The target is a bacterial DUF7668 domain-containing protein, possibly just one domain of it. Its binding site combines an acidic stretch of helix and loops with a largely hydrophobic surface of strands.

Target sequence: MKEILVEKNEEDELPIPHIWRAKFRQIVSSFVEKDYKISEKIDLVNTVSGDTAQQIQEYIKDYGEVIVELLEETWNTSVYMWYEGYWNVYVDLFTESEGLSDLVLNVEVRERDDQYEFEIKLVFVP

Starting minibinder, 83 residues: MIDFEDLKRRGPRSLGELFARARHRFARRQGLPYDLEAEVARFNAMSDAELLREVIAFKDAHPGQPDGNIYNNLEERLRLRLQ

Here is the predicted structure of the unmutated complex.
């Protein structure tokens, strides 16, 4: 891909690069099935620890709504920003009753060789 | 090149709006009406101290209900702003 460089901008939050969007859809599809450990391995997505999966499960349960698949609207509101050594990504999530919810998925993305590795961190309301 | 003209970032919600939105979810679970727009305006007009009292009062009246993490976080953030 001739224009595949992801900007390393420490000052601004930017729209999520198109080349990452499929990965975030796959992650959220697993959450829609309540599979927070990502039992079916997603390529380049790091293993989700039991603690991280539990945090996500309990937070969504506490929130009290049902997660649904990402809508295209998320790409208009979700952002990423460069921190030393990784990109910090915030993906806005959707629920059945709300559409665009207050829940945000945080993922750290790291460049390894010519690939991107995705580390799921938490779900929260910022 | 990222197309900044398509960026419609959600700005951070005020603490009053976060509280109102959590209250709206609570009302929905109870089958009760809730005027979200009016409540957002009401809480946003409050001082941090007034909003903190509202959050504490609601938490005390509804222990263990969903959105507990949100209410606890709001209380903590308001207390820090008042230090």
């Amino acid at each position: 891909m001739k224009e595949i460089l992801v900007e390393k901008n420490e000052e601004d939050e930017l729209p999520i690069p198109h080349i990452w969007r499929a990965k975030f859809r796959q992650i959220v599809s697993s959450f829609v099935e309540k599979d927070y450990k990502i039992s079916e391995k997603i390529d380049l997505v790091n293993t989700v620890s039991g603690d991280t999966a539990q945090q996500i499960q309990e937070y969504i349960k506490d929130y009290g709504e049902v997660i649904v698949e990402l809508l295209e609207e998320t790409w208009n509101t979700s952002v990423y920003m460069w921190y030393e050594g990784y990109w910090n990504v915030y993906v806005d999530l959707f629920t059945e009753s709300e559409g665009l919810s207050d829940l945000v998925l945080n993922v750290e993305v790291r460049e390894r060789d010519d690939q991107y590795e995705f580390e799921i961190k938490l779900v929260f309301v910022p | 090149m990222i197309d900044f003209e398509d960026l419609k970032r959600r700005g951070p919600r005020s603490l009053g709006e976060l509280f109102a939105r959590a209250r709206h979810r609570f009302a929905r679970r109870q089958g009760l009406p809730y005027d979200l727009e009016a409540e957002v305006a009401r809480f946003n007009a409050m001082s941090d101290a007034e909003l903190l009292r509202e959050v504490i009062a609601f938490k005390d009246a509804h222990p263990g209900q969903p959105d507990g993490n949100i209410y606890n976080n709001l209380e903590e953030r308001l207390r820090l702003r008042l230090q």

Every structure and binding outcome here is a computational prediction, and none comes from an experiment.

At the start, arginines in the binder's first helix face target Glu65, Glu98 and Asp102, while binder Asp67, Gly68 and Asn69 hydrogen-bond to target Asp62. The binder's N-terminal loop lies near target Glu13, Pro15 and Val79. Each step makes one mutation in the running best and is ranked against it.

## Step 1: Asp67

Q: What does p.Asp67Tyr do in the loop before the binder's fourth helix?

A: Predicted affinity is much lower. Aspartate's backbone hydrogen-bonds to target Asp62, whereas the tyrosine variant cannot be placed reliably on the target. The bulky ring may disturb the loop's shape.

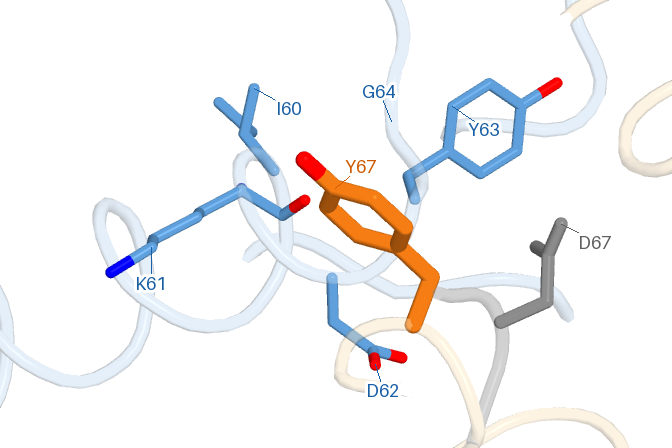
The p.Asp67Tyr variant is laid onto the earlier pose, with the old side chain gray, the new one orange and target residues, including Asp62 and Tyr63, blue. These views use one predicted model apiece and draw its polar contacts as dashes; some don't hold up in repeat predictions, and the text doesn't count them.

## Step 2: Asp67

Q: How does p.Asp67Glu, which keeps the charge, compare?

A: It too is predicted to weaken binding greatly. No dependable pose emerges to show what becomes of the bonds to target Asp62. Charge alone seems insufficient, and aspartate's shorter length may matter to this loop.

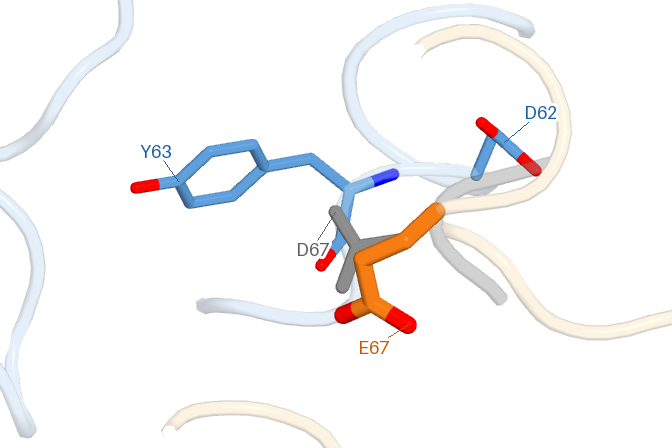
The p.Asp67Glu variant is overlaid on the earlier pose beside target Asp62 and Tyr63.

## Step 3: Ile70

Q: What follows from p.Ile70Thr, a smaller, more polar residue early in the fourth helix?

A: Predicted affinity is higher, and this becomes the running best. Isoleucine rests against target Val125, which threonine only grazes. Elsewhere, binder Leu18, Arg21 and Arg25 gain contacts with target Asp102, Leu100 and Glu98, respectively. Less bulk here may let the first helix settle closer.

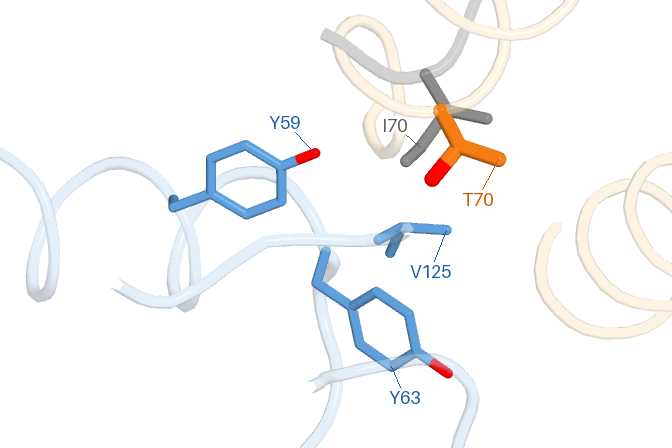
The p.Ile70Thr mutation is shown with target Tyr59, Tyr63 and Val125.

## Step 4: Arg25

Q: How does p.Arg25His fare in the first helix?

A: The variant is expected to be a far weaker binder. Arginine hydrogen-bonds to target Tyr63 and forms salt bridges with target Glu98 and Asp102; with histidine, the binder's placement is uncertain. A shorter, mostly neutral side chain probably serves this acidic patch poorly.

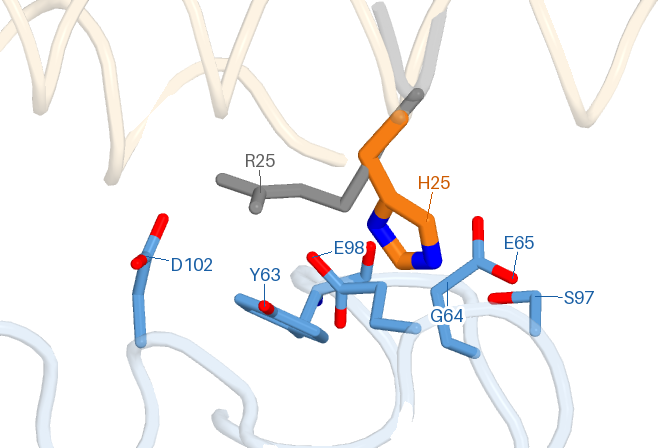
The p.Arg25His variant is laid onto the earlier pose near target Tyr63, Glu65, Glu98 and Asp102.

## Step 5: Lys8

Q: What comes of exchanging positive residues in the N-terminal loop with p.Lys8Arg?

A: Predicted affinity is about the same, so lysine stays. Neither side chain keeps a consistent contact with the target.

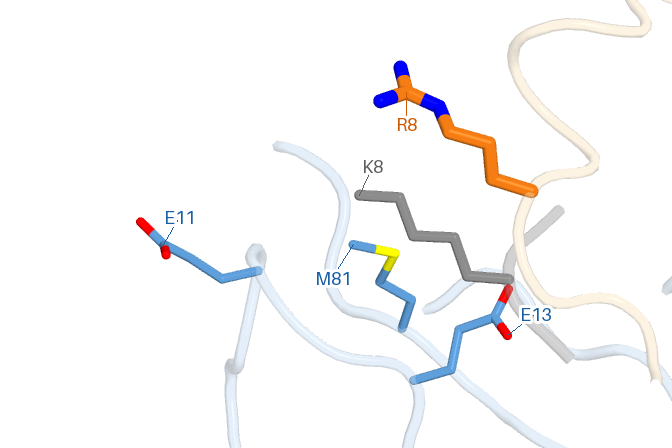
The p.Lys8Arg mutation is shown with target Glu11, Glu13 and Met81.

## Step 6: Arg9

Q: Next door, what happens when p.Arg9Tyr trades a charge for a ring?

A: The mutation is predicted to strengthen binding and is carried forward. Arginine's salt bridge to target Asp92 gives way to packing against target Glu13, Val79, Tyr90 and Pro126. The binder shifts, bringing its Ile2 onto target Leu122 and its Phe4 and Leu7 onto target Phe124, although binder Asn73 loses a hydrogen bond to target Val125. Covering this hydrophobic surface plausibly outweighs the lost polar contacts.

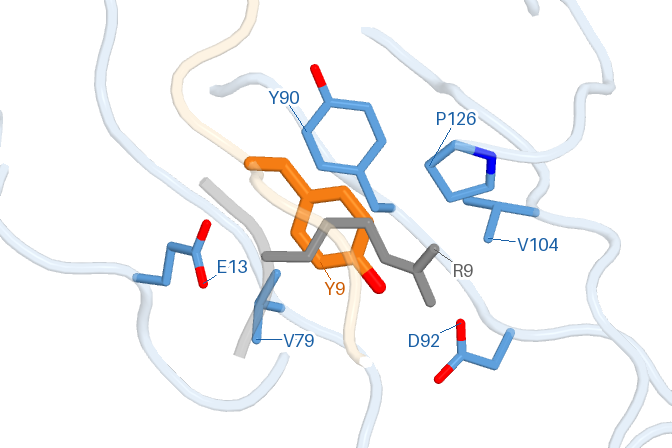
For p.Arg9Tyr, the old binder is laid onto the new pose near target Val79, Tyr90, Asp92 and Pro126.

## Step 7: Thr70

Q: What does a large aromatic residue, p.Thr70Trp, do in the fourth helix?

A: Predicted affinity falls sharply, and threonine stays. Where threonine brushes target Val125, tryptophan presses against target Tyr59, Tyr63 and Val125. The binder moves, and its N-terminal loop leaves target Leu122 and Phe124 for target Pro15 and Asn76. Extra local packing seems to come at the expense of the wider fit.

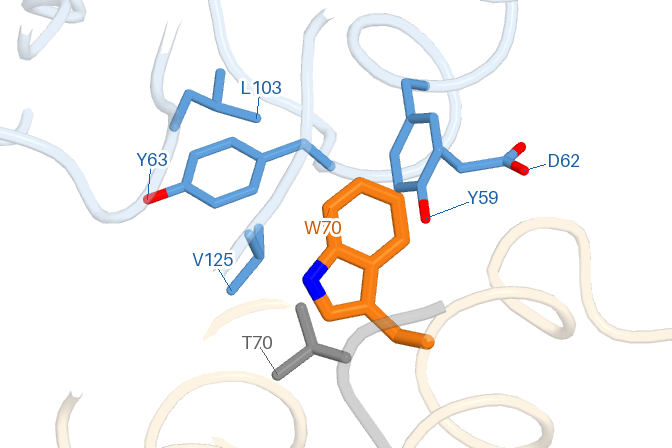
The p.Thr70Trp mutation is shown among target Tyr59, Tyr63 and Val125.

## Step 8: Tyr9

Q: What is the effect of trimming the loop's tyrosine with p.Tyr9Ala?

A: A weaker binder is expected. Alanine keeps none of the ring's contacts, including those with target Val79, Tyr90 and Pro126. The pose changes and packing on target Leu122 and Phe124 disappears, which a new salt bridge from binder Arg10 to target Asp92 apparently cannot offset.

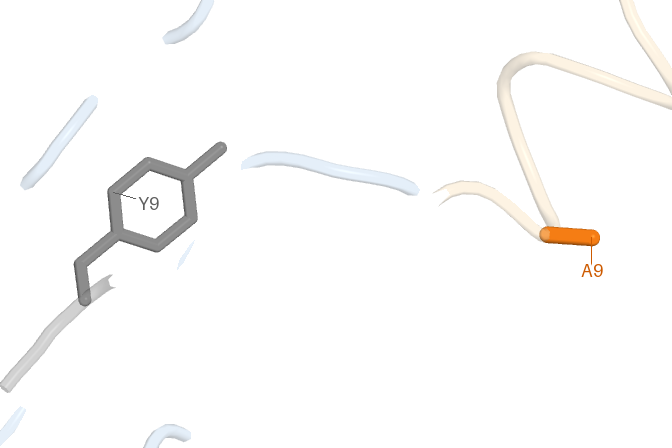
The p.Tyr9Ala site is shown with the old binder laid onto the new pose and no target residue close enough to draw.

## Step 9: Arg25

Q: How does the first helix respond to p.Arg25Lys, which stays positive?

A: Predicted affinity is much lower. Lysine still contacts target Tyr63 and Glu65 but lacks arginine's salt bridges to target Glu98 and Asp102. Together with the histidine result, this suggests that the patch needs arginine's reach and its broad, charged guanidinium group.

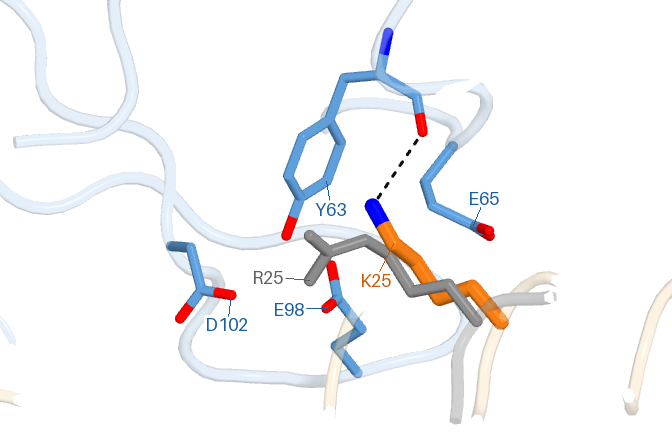
The p.Arg25Lys mutation is shown with target Tyr63, Glu65, Glu98 and Asp102.

## Step 10: Met1

Q: What does p.Met1Gln do at the binder's N-terminus?

A: The variant is expected to be a stronger binder and becomes the running best. Neither residue holds on to the target, so direct contacts do not explain the result. Elsewhere, binder Asn73 gains hydrogen bonds to target Tyr59 and Val125, and binder Asp67 adds backbone bonding to target Asp62, while binder Phe4 leaves target Phe124.

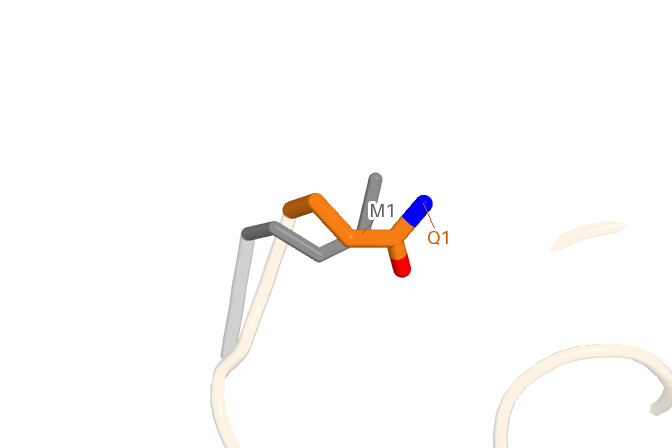
The p.Met1Gln mutation is shown with no target residue near enough to draw.

## Step 11: Arg77

Q: Further along the fourth helix, what does p.Arg77Trp bring?

A: It is predicted to weaken binding substantially. Both residues lie against target Pro126, but only arginine hydrogen-bonds to its backbone. That proline ends the target chain as modelled, so a positive hydrogen-bond donor may suit it especially well. Binder Phe4 also loses its contact with the proline.

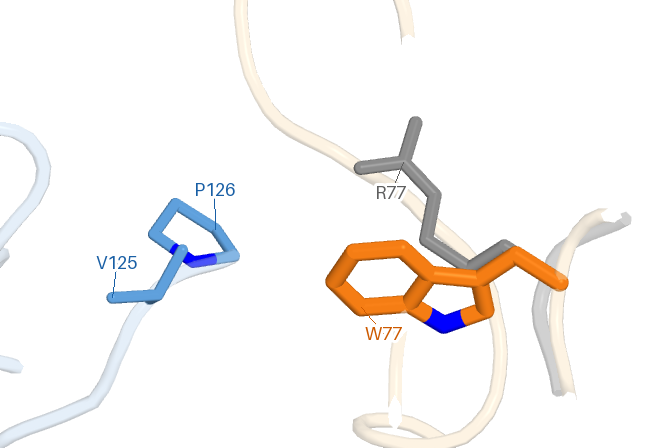
The p.Arg77Trp mutation is shown beside target Val125 and Pro126.

## Step 12: Tyr9

Q: What if p.Tyr9Phe removes only the hydroxyl from the loop's tyrosine?

A: Predicted affinity is lower. Phenylalanine keeps target Val79 and picks up target Glu13, but loses target Tyr90, Val104 and Pro126. The hydroxyl may help orient the ring, although no hydrogen bond from it is evident.

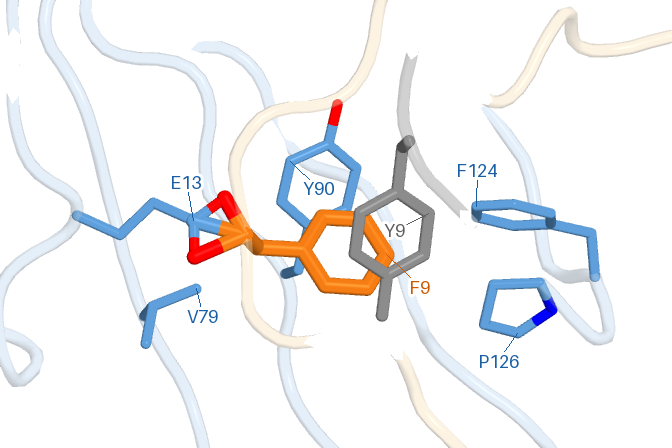
For p.Tyr9Phe, the old binder is overlaid on the new pose near target Glu13, Val79, Tyr90 and Pro126.

## Step 13: Lys8

Q: How does another ring in this loop, p.Lys8Tyr, fare?

A: Predicted binding is essentially unchanged, and the mutation is not kept. Lysine now touches target Met81, whereas tyrosine finds no lasting partner. Some loop packing on target Leu122, Phe124 and Pro126 is lost as binder Tyr9 gains target Glu13, suggesting that those contacts have some leeway.

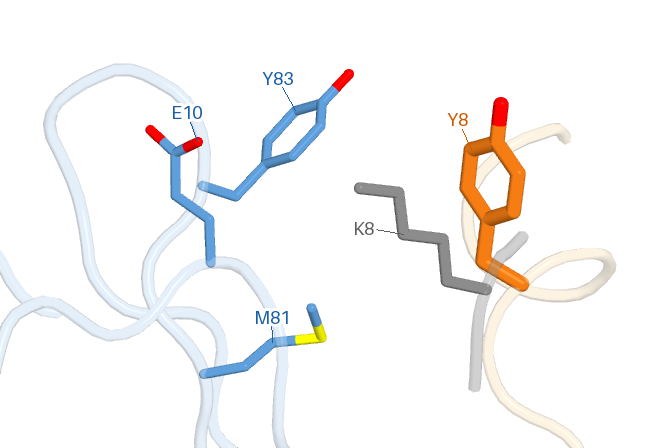
The p.Lys8Tyr mutation is shown with target Glu10, Met81 and Tyr83.

## Step 14: Tyr9

Q: With Gln1 now in the binder, what does p.Tyr9Ala do?

A: Again, predicted affinity is lower. Tyrosine spans target Val79, Tyr90, Val104 and Pro126, while alanine only skims the first of these. A methyl group appears too small to cover this surface in either background.

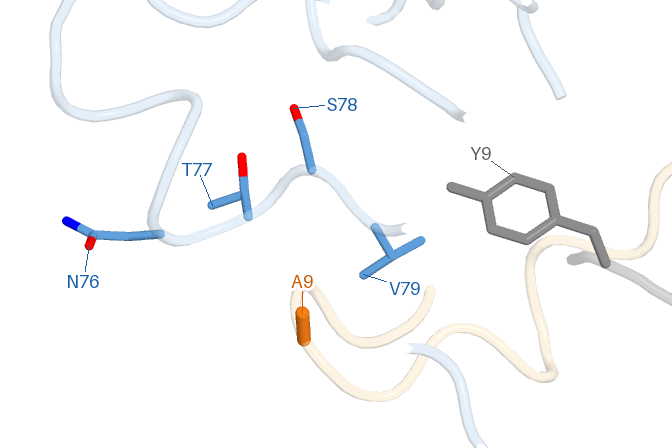
For p.Tyr9Ala, the old binder is laid onto the new pose beside target Asn76, Thr77, Ser78 and Val79.

## Step 15: Asp67

Q: How does the loop mutation p.Asp67Tyr behave in the present running best?

A: A much weaker binder is expected. Tyrosine lies against target Asp62 and Gly64, but this position's backbone hydrogen bonds are gone. The binder shifts, and its Tyr9 loses target Tyr90, Val104 and Pro126. Although binder Asp67 sits near a like charge on target Asp62, preserving the backbone pairing seems to matter more than relieving that repulsion.

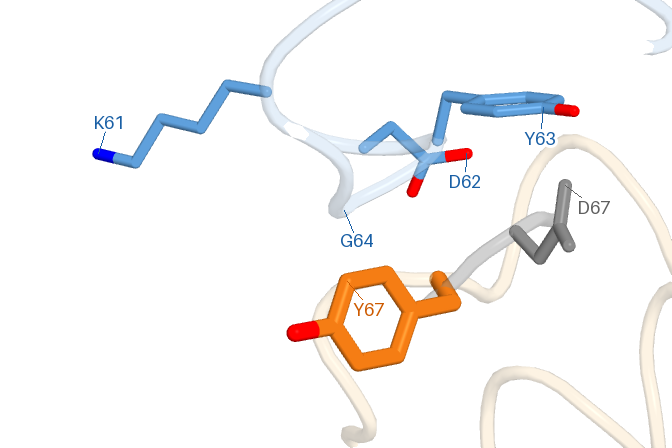
The p.Asp67Tyr mutation is shown with target Lys61, Asp62, Tyr63 and Gly64.

## Step 16: Lys8

Q: What does the larger ring of p.Lys8Trp do in the N-terminal loop?

A: Predicted affinity stays about level, so lysine remains. Tryptophan keeps the contact with target Met81 and adds target Glu13, Tyr83, Asn88 and Tyr90. The contacts do not explain why this broader packing brings no gain.

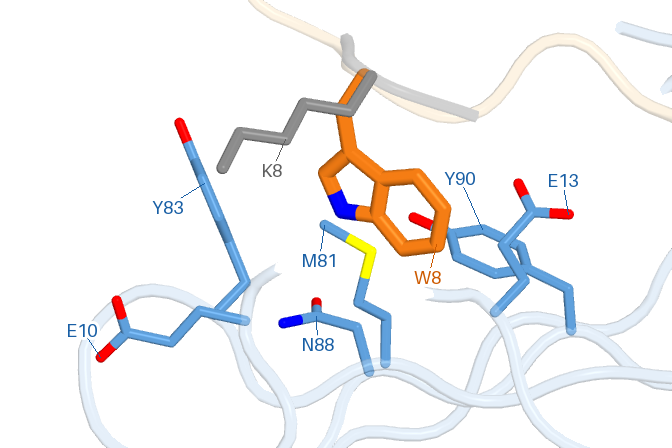
The p.Lys8Trp mutation is shown among target Glu13, Met81, Tyr83, Asn88 and Tyr90.

## Step 17: Arg28

Q: What is the result of p.Arg28Lys in the first helix?

A: Little change in binding is predicted, and arginine is retained. Arginine forms a salt bridge with target Glu65 and both packs against and hydrogen-bonds to target Ser97; lysine only bonds to that serine's backbone. This position seems less demanding than binder Arg25.

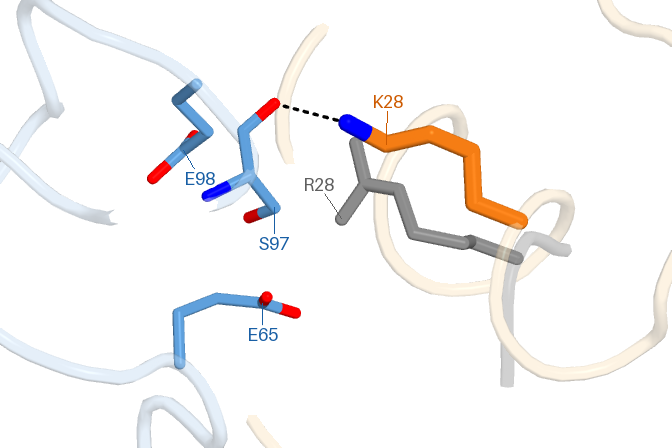
The p.Arg28Lys mutation is shown with target Glu65, Ser97 and Glu98.

## The overall best design

The top-ranked variant carries p.Met1Gln/p.Arg9Tyr/p.Ile70Thr. Its predicted affinity is much higher than the starting design's, and its interface is modelled with confidence.

Final sequence: QIDFEDLKYRGPRSLGELFARARHRFARRQGLPYDLEAEVARFNAMSDAELLREVIAFKDAHPGQPDGNTYNNLEERLRLRLQ

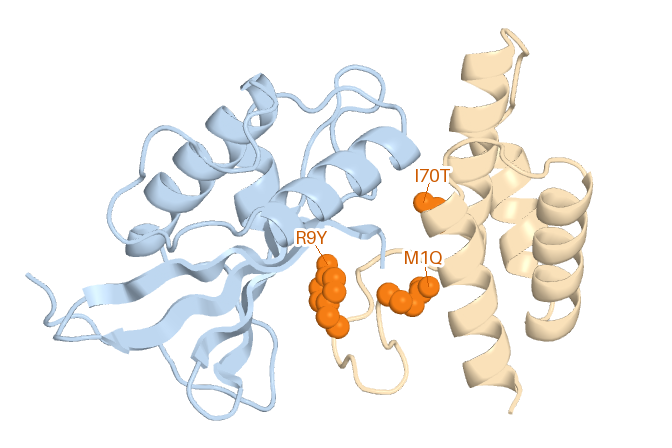
The final complex shows the target in pale blue and the binder in pale orange, with side chains that differ from the start as orange spheres.

## What this target wants

At the acidic patch, the predictions favor arginine at binder position 25, reaching target Glu98 and Asp102; neither lysine nor histidine substitutes. Binder Arg13, Arg21 and Arg29 also pair with acidic residues there but are untested, while position 28 tolerates lysine. At the target's chain end, binder Arg77 is favored over tryptophan.

Beside target Asp62, the predictions favor keeping binder Asp67, whose backbone bonds to it along with binder Gly68 and Asn69. Nearby, position 70 does best with small, polar threonine. On the hydrophobic surface, tyrosine at binder position 9 is preferred to arginine, phenylalanine or alanine. Position 8 is indifferent among the residues tried, and glutamine is favored over methionine at position 1 without a direct contact to explain it.

The predictions argue against bulk at position 70, replacing Asp67 or Arg25 even with a residue of the same charge, and assuming that more contacts make a better design.